Changes to an antibody Fv against a clostridial UPF0033 protein

The target is a UPF0033 domain-containing protein from Clostridia: MIWELISFGEICPLPLLKAIEKYKKMEKGDVLKIVVDHSCSLKNIQEYFLKLNCSVEIDEVLNGVWEIYIKK

The starting Fv, with its heavy chain (HC) and light chain (LC) each numbered sequentially: VH: EVQLVQSGPEVKKPGASIKVSCRASGYTFTKYVMTWVRQAPGQGLEWMGWIIVEYGYANSAQKFQGRVTMTTDTSTSTAYMEVRSLRSDDTAVYYCARGDPDDPYSQSLAYWGQGTLVTVSS VL: DIVMTQSPLSLPVTLGQPASISCRSSRGVVTRKGTNALNWFQQRPGQSPRRLIHNASNRDSGVPDRFSGSGSRTDFTLKISRVEAEDVGVYYCMQIYDQPATFGQGTKVEIK

Folding the sequences together gives this model.
């Protein structure tokens, strides 16, 4: 299952907090797609979920817009 | 009434560590980000970093990474900030601060502690 | 890092006269939703900072209406329409748009 979080115009650490809340509801094998427009959020999300040993993939899909994929 | 009450002033020698406490009251401690800011004597304000109390996740400015640890004890509603390997240029007043009730995760610094003077002298 | 530059750094003002403080950022501090992530603080002598203005133009509760904030993107201004003795202190702008969050150098307001 793919979960989605769109977090435009939101400043650290709010996108991370929203990502954690979605992640808690996910089942193993689910993917969370996160769209952010602040590099600080990119860094926070990557650091947090790597500590949980999640697969984390990041694409800059537009200048200053990133898609982050977290696999549970 | 929101209050942030910090530990008292301290004098330290270079190379020592300091752990400043910030006891929160008048609100739900776990619902907010706690931010730390310092001010060297006669100087401006310098942001140090923050901790998401609910999840124990902290982030600090690059210049402090490796020597600063931010923690909390939710049973006492207290935030802590530790600076290791103190240098004379770490002499400052250290503040804890919290964001708005309408935006609890912002670093907008609506409420401030009274400050803790840490003097590092050889 | 986003550099915040305040002008002037020292501002002697006659009681009852206006005061104006400029704050400029090295990069835009406006979100895609149009919010300017810029706050203003007052620090009276010997006290902790007190927030006056958030999001560039929103006056905090309990802050006198003689204080106003304006500007957008990279150029911001704090105005005191009629300076009172209690307004003595140092004023800081702060951006929270990106990390590290950064403050301006401070503007010291004094009564002539």

All structures and outcomes here are computational predictions, and none has been checked by experiment.

Step 1. LC Y97N replaces a CDR-L3 tyrosine that rests against target H38. The variant is predicted to bind more tightly and becomes the incumbent. The asparagine hydrogen-bonds to H38, which suggests that a compact polar partner suits this loop histidine better than a bulky ring.

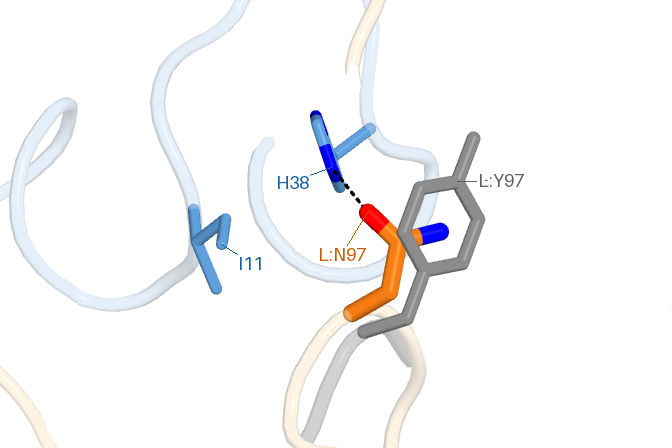
LC Y97N beside target I11 and H38, with the old side chain gray, the new one orange and target residues blue. Dashes in these pictures mark polar contacts in a single prediction; the text goes by what most predictions agree on, which may be fewer bonds.

Step 2. HC Y55K changes a CDR-H2 tyrosine that lies across target L17, I20 and K24 and hydrogen-bonds to E21. Predicted binding is far weaker, and the incumbent stays. The Fv adopts a different pose, with the lysine against target V61 and salt-bridged to E67. A positive charge near target K24, together with the loss of the ring, may disfavor the original arrangement.

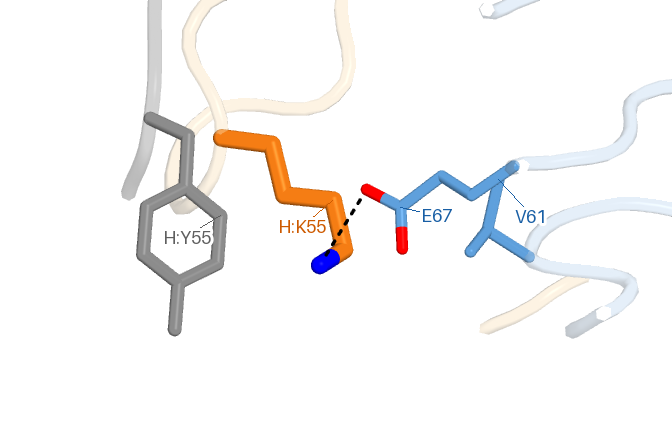
HC Y55K with target V61 and E67, the old binder superposed on the new pose.

Step 3. HC Y57F removes the hydroxyl from a CDR-H2 tyrosine that contacts target L16, N44, E47 and Y48 and hydrogen-bonds to E47. This is a predicted gain, and the change is kept. Phenylalanine retains the same packing partners, although HC Y55 loses touch with target K24. The ring seems to be what matters, and the hydrogen bond may not have repaid the cost of stripping water from the hydroxyl.

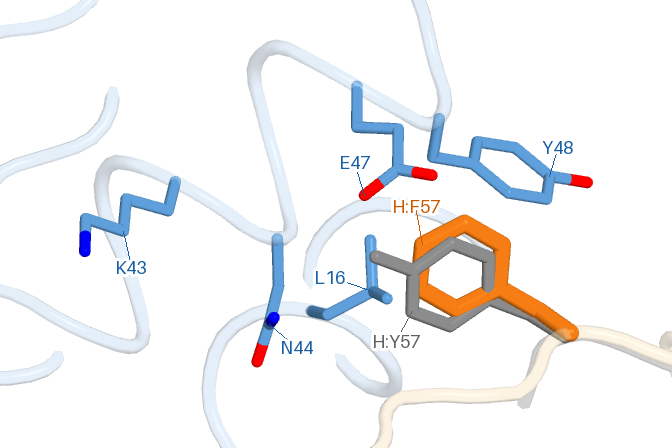
HC Y57F among target L16, K43, N44, E47 and Y48.

Step 4. LC A37W enlarges a CDR-L1 alanine that only grazes target I11. The variant ranks level with the incumbent and is set aside. The tryptophan and LC I96 now pack against I11, and HC Y55 regains target K24. However, LC T31 loses I11, and LC N97 loses a backbone hydrogen bond to target H38, so the gains and losses probably cancel.

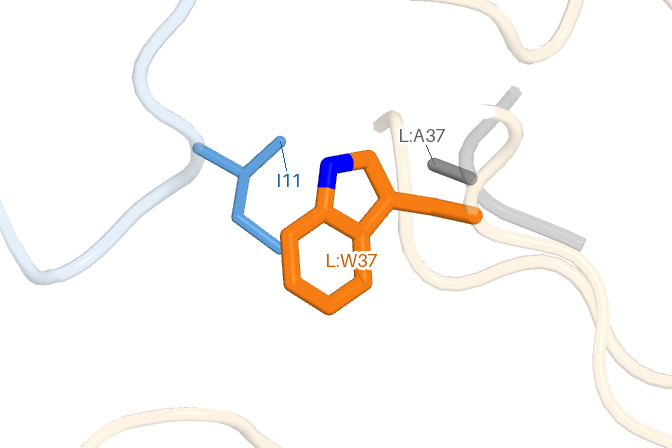
LC A37W next to target I11.

Step 5. LC T31N alters a CDR-L1 threonine nestled against target G9 and I11. The result is a large predicted loss, and the threonine stays. Asparagine still touches G9 and hydrogen-bonds to its backbone, but no longer reaches I11. Threonine's small branched shape may fit this loop better, though the contacts hardly explain so large a drop.

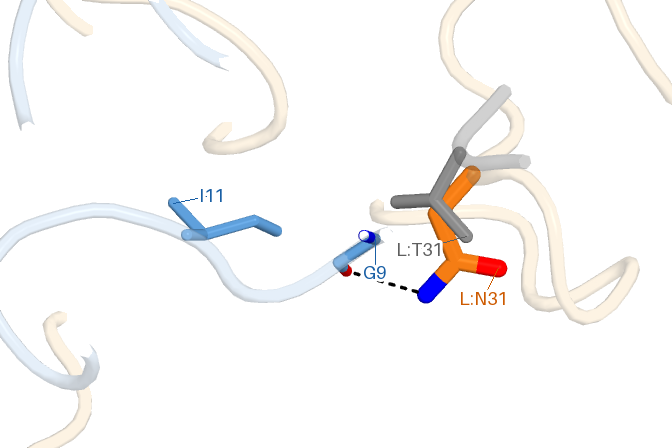
LC T31N with target G9 and I11.

Step 6. HC V33L/LC Q99E pairs changes in CDR-H1, where the valine just brushes target P13 and L17, and CDR-L3, where the glutamine sits against target C40. The pair is expected to be a stronger binder and becomes the incumbent. The longer leucine packs against P13, while the glutamate keeps the C40 contact without forming a salt bridge. Fuller coverage of the proline is a plausible reason, but neither change is tried alone.

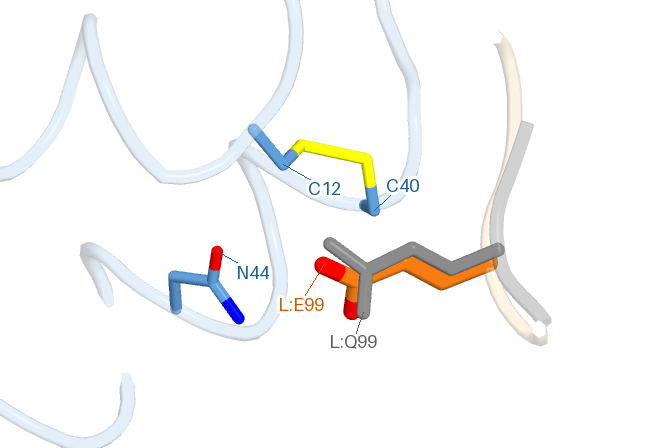
LC Q99E near target C12, C40 and N44.

Step 7. LC R32Y/N97S replaces a CDR-L1 arginine that packs and forms a salt bridge with target D37, along with the asparagine hydrogen-bonded to target H38. The variant ranks lower and is dropped. The tyrosine lies against target G9 and E10 instead, and the serine keeps only the backbone hydrogen bond to H38. LC T31 also loses G9, and LC K33 loses its salt bridge to E10. Weakened polar pairing probably accounts for the result, though the two changes cannot be separated.

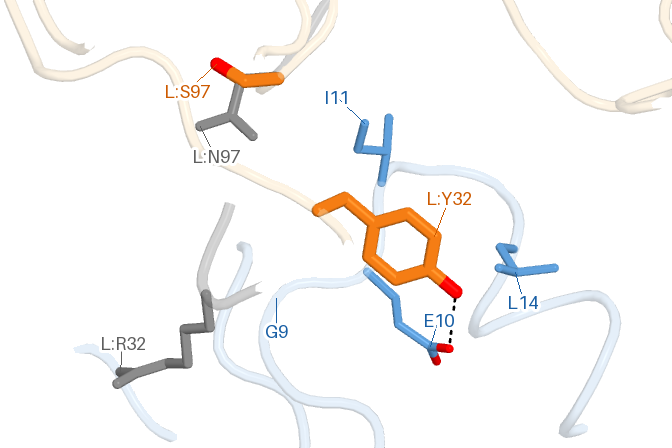
LC R32Y/N97S with target G9, E10, I11 and L14, the old binder superposed on the new pose.

Step 8. HC I52Q puts an amide in place of the CDR-H2 isoleucine that covers target P13 and L17. It is predicted to bind much more weakly, so the isoleucine remains. Glutamine keeps L17 but loses P13, and a new contact between HC Y105 and target L14 does not compensate. Pressing a polar group against this hydrophobic patch is likely to be costly.

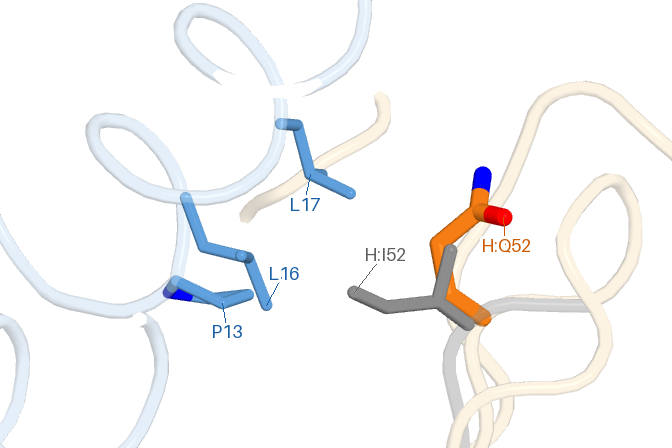
HC I52Q facing target P13, L16 and L17.

Step 9. HC Y55I/F57L makes two CDR-H2 rings aliphatic. The tyrosine currently contacts target L17 and I20, and the phenylalanine contacts L16, E47 and Y48. Predicted binding is much weaker, and neither change is kept. The isoleucine scarcely reaches I20, the leucine holds only Y48, and HC W50 loses target N44. These smaller side chains apparently cover too little of the helical surface, although either could be responsible for most of the loss.

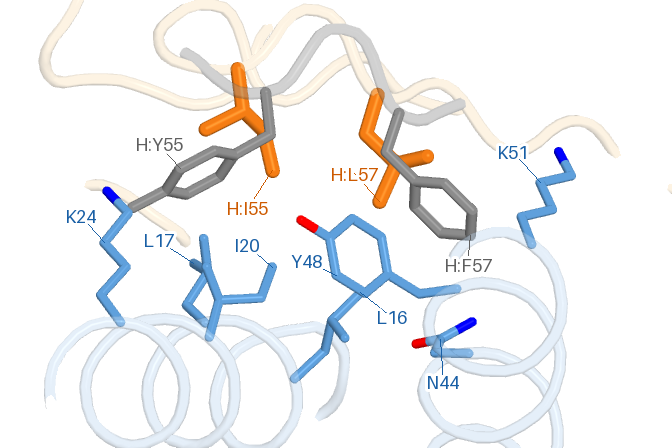
HC Y55I/F57L with target L16, L17, I20, K24, N44, Y48 and K51.

Step 10. HC L33I/LC T31I swaps the leucine on target P13 and the threonine on target G9 and I11 for isoleucines. The pair ranks far below the incumbent and is discarded. HC I33 still contacts P13, but LC I31 makes no consistent contact, and the salt bridge from LC K33 to target E10 disappears. Together with step 5, this points to LC position 31, although the HC change may contribute.

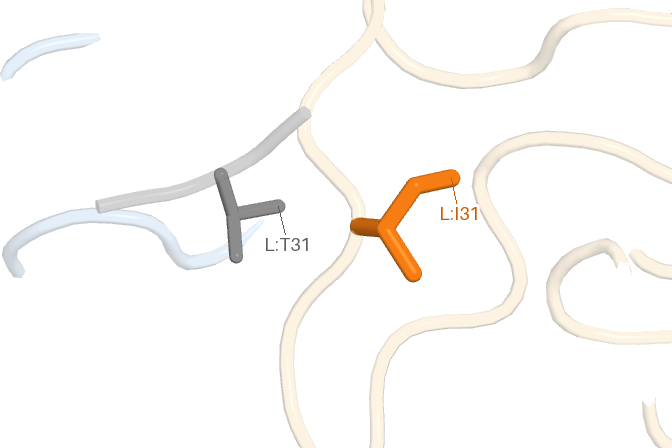
LC T31I, with the old binder superposed on the new pose and no target residue close enough to draw.

Step 11. HC Y55E puts an acid in place of the tyrosine on target L17 and I20. Predicted binding is essentially unchanged, and the incumbent stands. Glutamate gives up L17 but keeps I20, forms a salt bridge with target K24 and hydrogen-bonds to Y48. These polar interactions seem to make up for the ring, and the contrast with lysine in step 2 suggests that the sign of the charge matters.

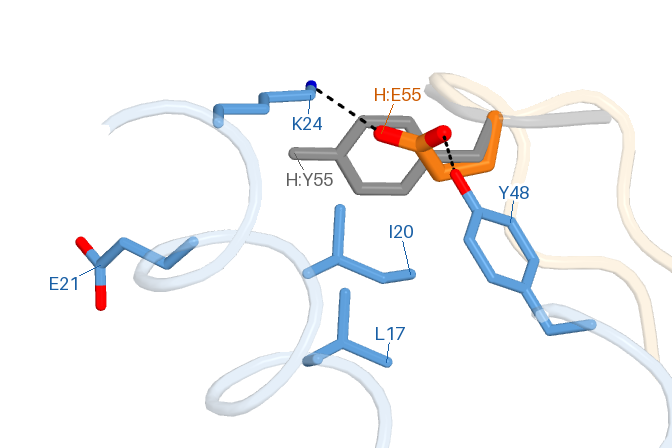
HC Y55E among target L17, I20, E21, K24 and Y48.

Step 12. HC Y105F takes the hydroxyl off a CDR-H3 tyrosine that leans on target L17. There is no clear predicted gain or loss, so the tyrosine is retained. Phenylalanine makes the same contact, implying that the hydroxyl contributes little.

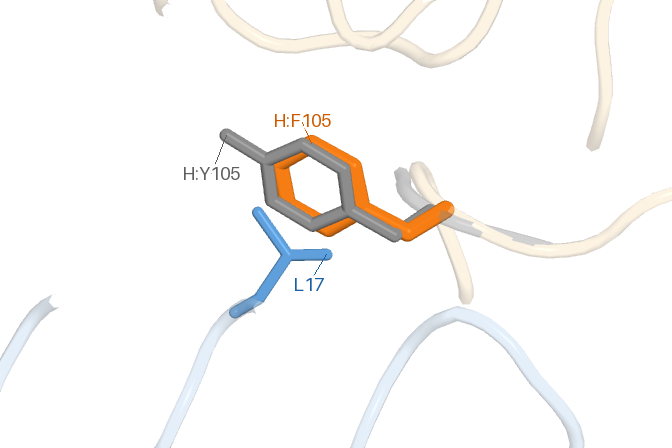
HC Y105F against target L17.

Step 13. HC I52N places a shorter amide where the isoleucine covers target P13 and L17. The variant is expected to be a far weaker binder and is not adopted. Asparagine keeps only L17, while HC W50 loses target N44 and HC F57 loses E47, although LC E99 gains C12. As with glutamine, polarity appears to be the problem, and here the neighboring packing loosens too.

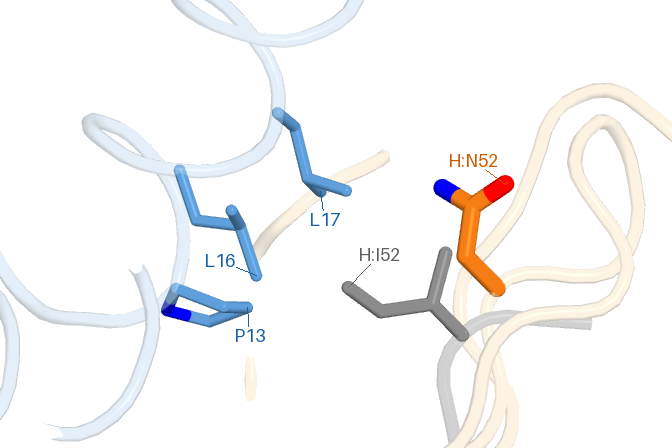
HC I52N near target P13, L16 and L17.

Step 14. HC I52L/LC D98G changes the same isoleucine on target P13 and L17, plus a CDR-L3 aspartate that lightly touches target S39 and C40. The pair ranks about the same as the incumbent, which is retained. Leucine only skims target L16 and I20, and the glycine has no lasting contact. The sparser contacts do not explain the even outcome. Unless the glycine masks a loss, nonpolar character at HC position 52 may matter more than the particular contact with P13.

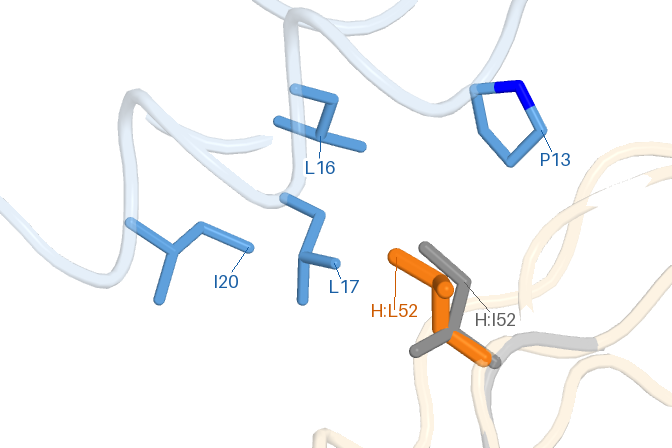
HC I52L with target P13, L16, L17 and I20.

Step 15. HC Y105H substitutes a smaller, more polar ring for the tyrosine on target L17. Predicted binding holds steady, and the incumbent is unchanged. Histidine also rests against L17, so this position seems to accept rings of varying size and polarity.

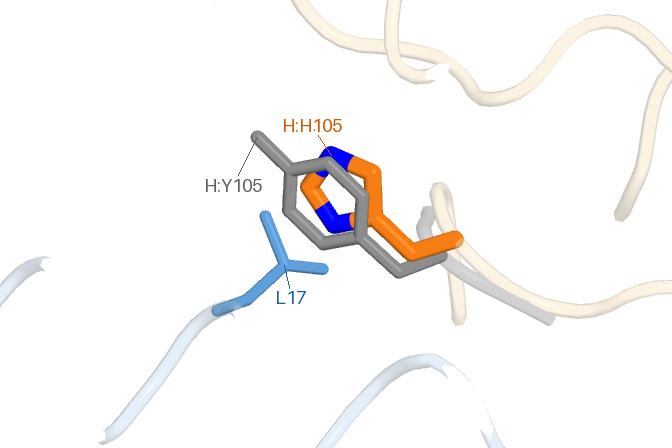
HC Y105H beside target L17.

The best design is the incumbent from step 6, carrying HC V33L/Y57F and LC Y97N/Q99E. It ranks far higher than the starting Fv, and its interface is modelled with confidence.

Final sequence: VH: EVQLVQSGPEVKKPGASIKVSCRASGYTFTKYLMTWVRQAPGQGLEWMGWIIVEYGFANSAQKFQGRVTMTTDTSTSTAYMEVRSLRSDDTAVYYCARGDPDDPYSQSLAYWGQGTLVTVSS VL: DIVMTQSPLSLPVTLGQPASISCRSSRGVVTRKGTNALNWFQQRPGQSPRRLIHNASNRDSGVPDRFSGSGSRTDFTLKISRVEAEDVGVYYCMQINDEPATFGQGTKVEIK

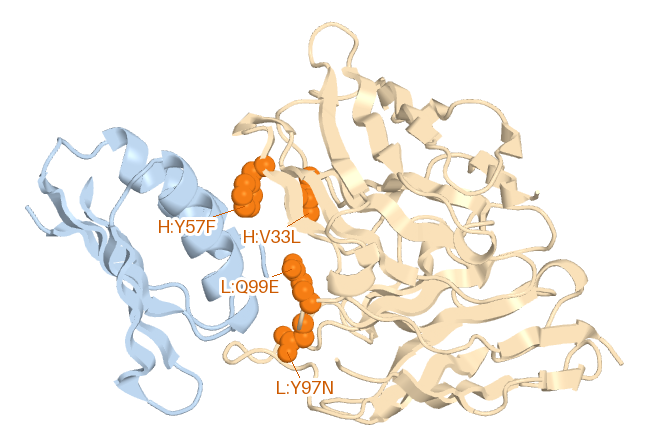
The final complex, with the target pale blue, the binder pale orange and side chains that differ from the start shown as orange spheres.

The predictions favor a binder that covers target P13, L16, L17, I20 and Y48 with largely nonpolar side chains. In the best design these are leucine at HC 33, tryptophan at HC 50, isoleucine at HC 52 and rings at HC 55 and 57, with phenylalanine preferred over tyrosine at the latter. HC 55 also accepts a glutamate that pairs with target K24, and HC 105 accepts each ring tried.

Along the target's loops, the predictions favor close fit and polar pairing: threonine at LC 31 against G9 and I11, and asparagine at LC 97 for H38. The best design also keeps LC R32 and K33 opposite target D37 and E10, places LC E99 on C40 and hydrogen-bonds HC Q107 to the C12 backbone. The changes to avoid are amides at HC 52, lysine at HC 55, shrinking the HC 55 and 57 rings together, and replacements that pull LC 31 away from target I11.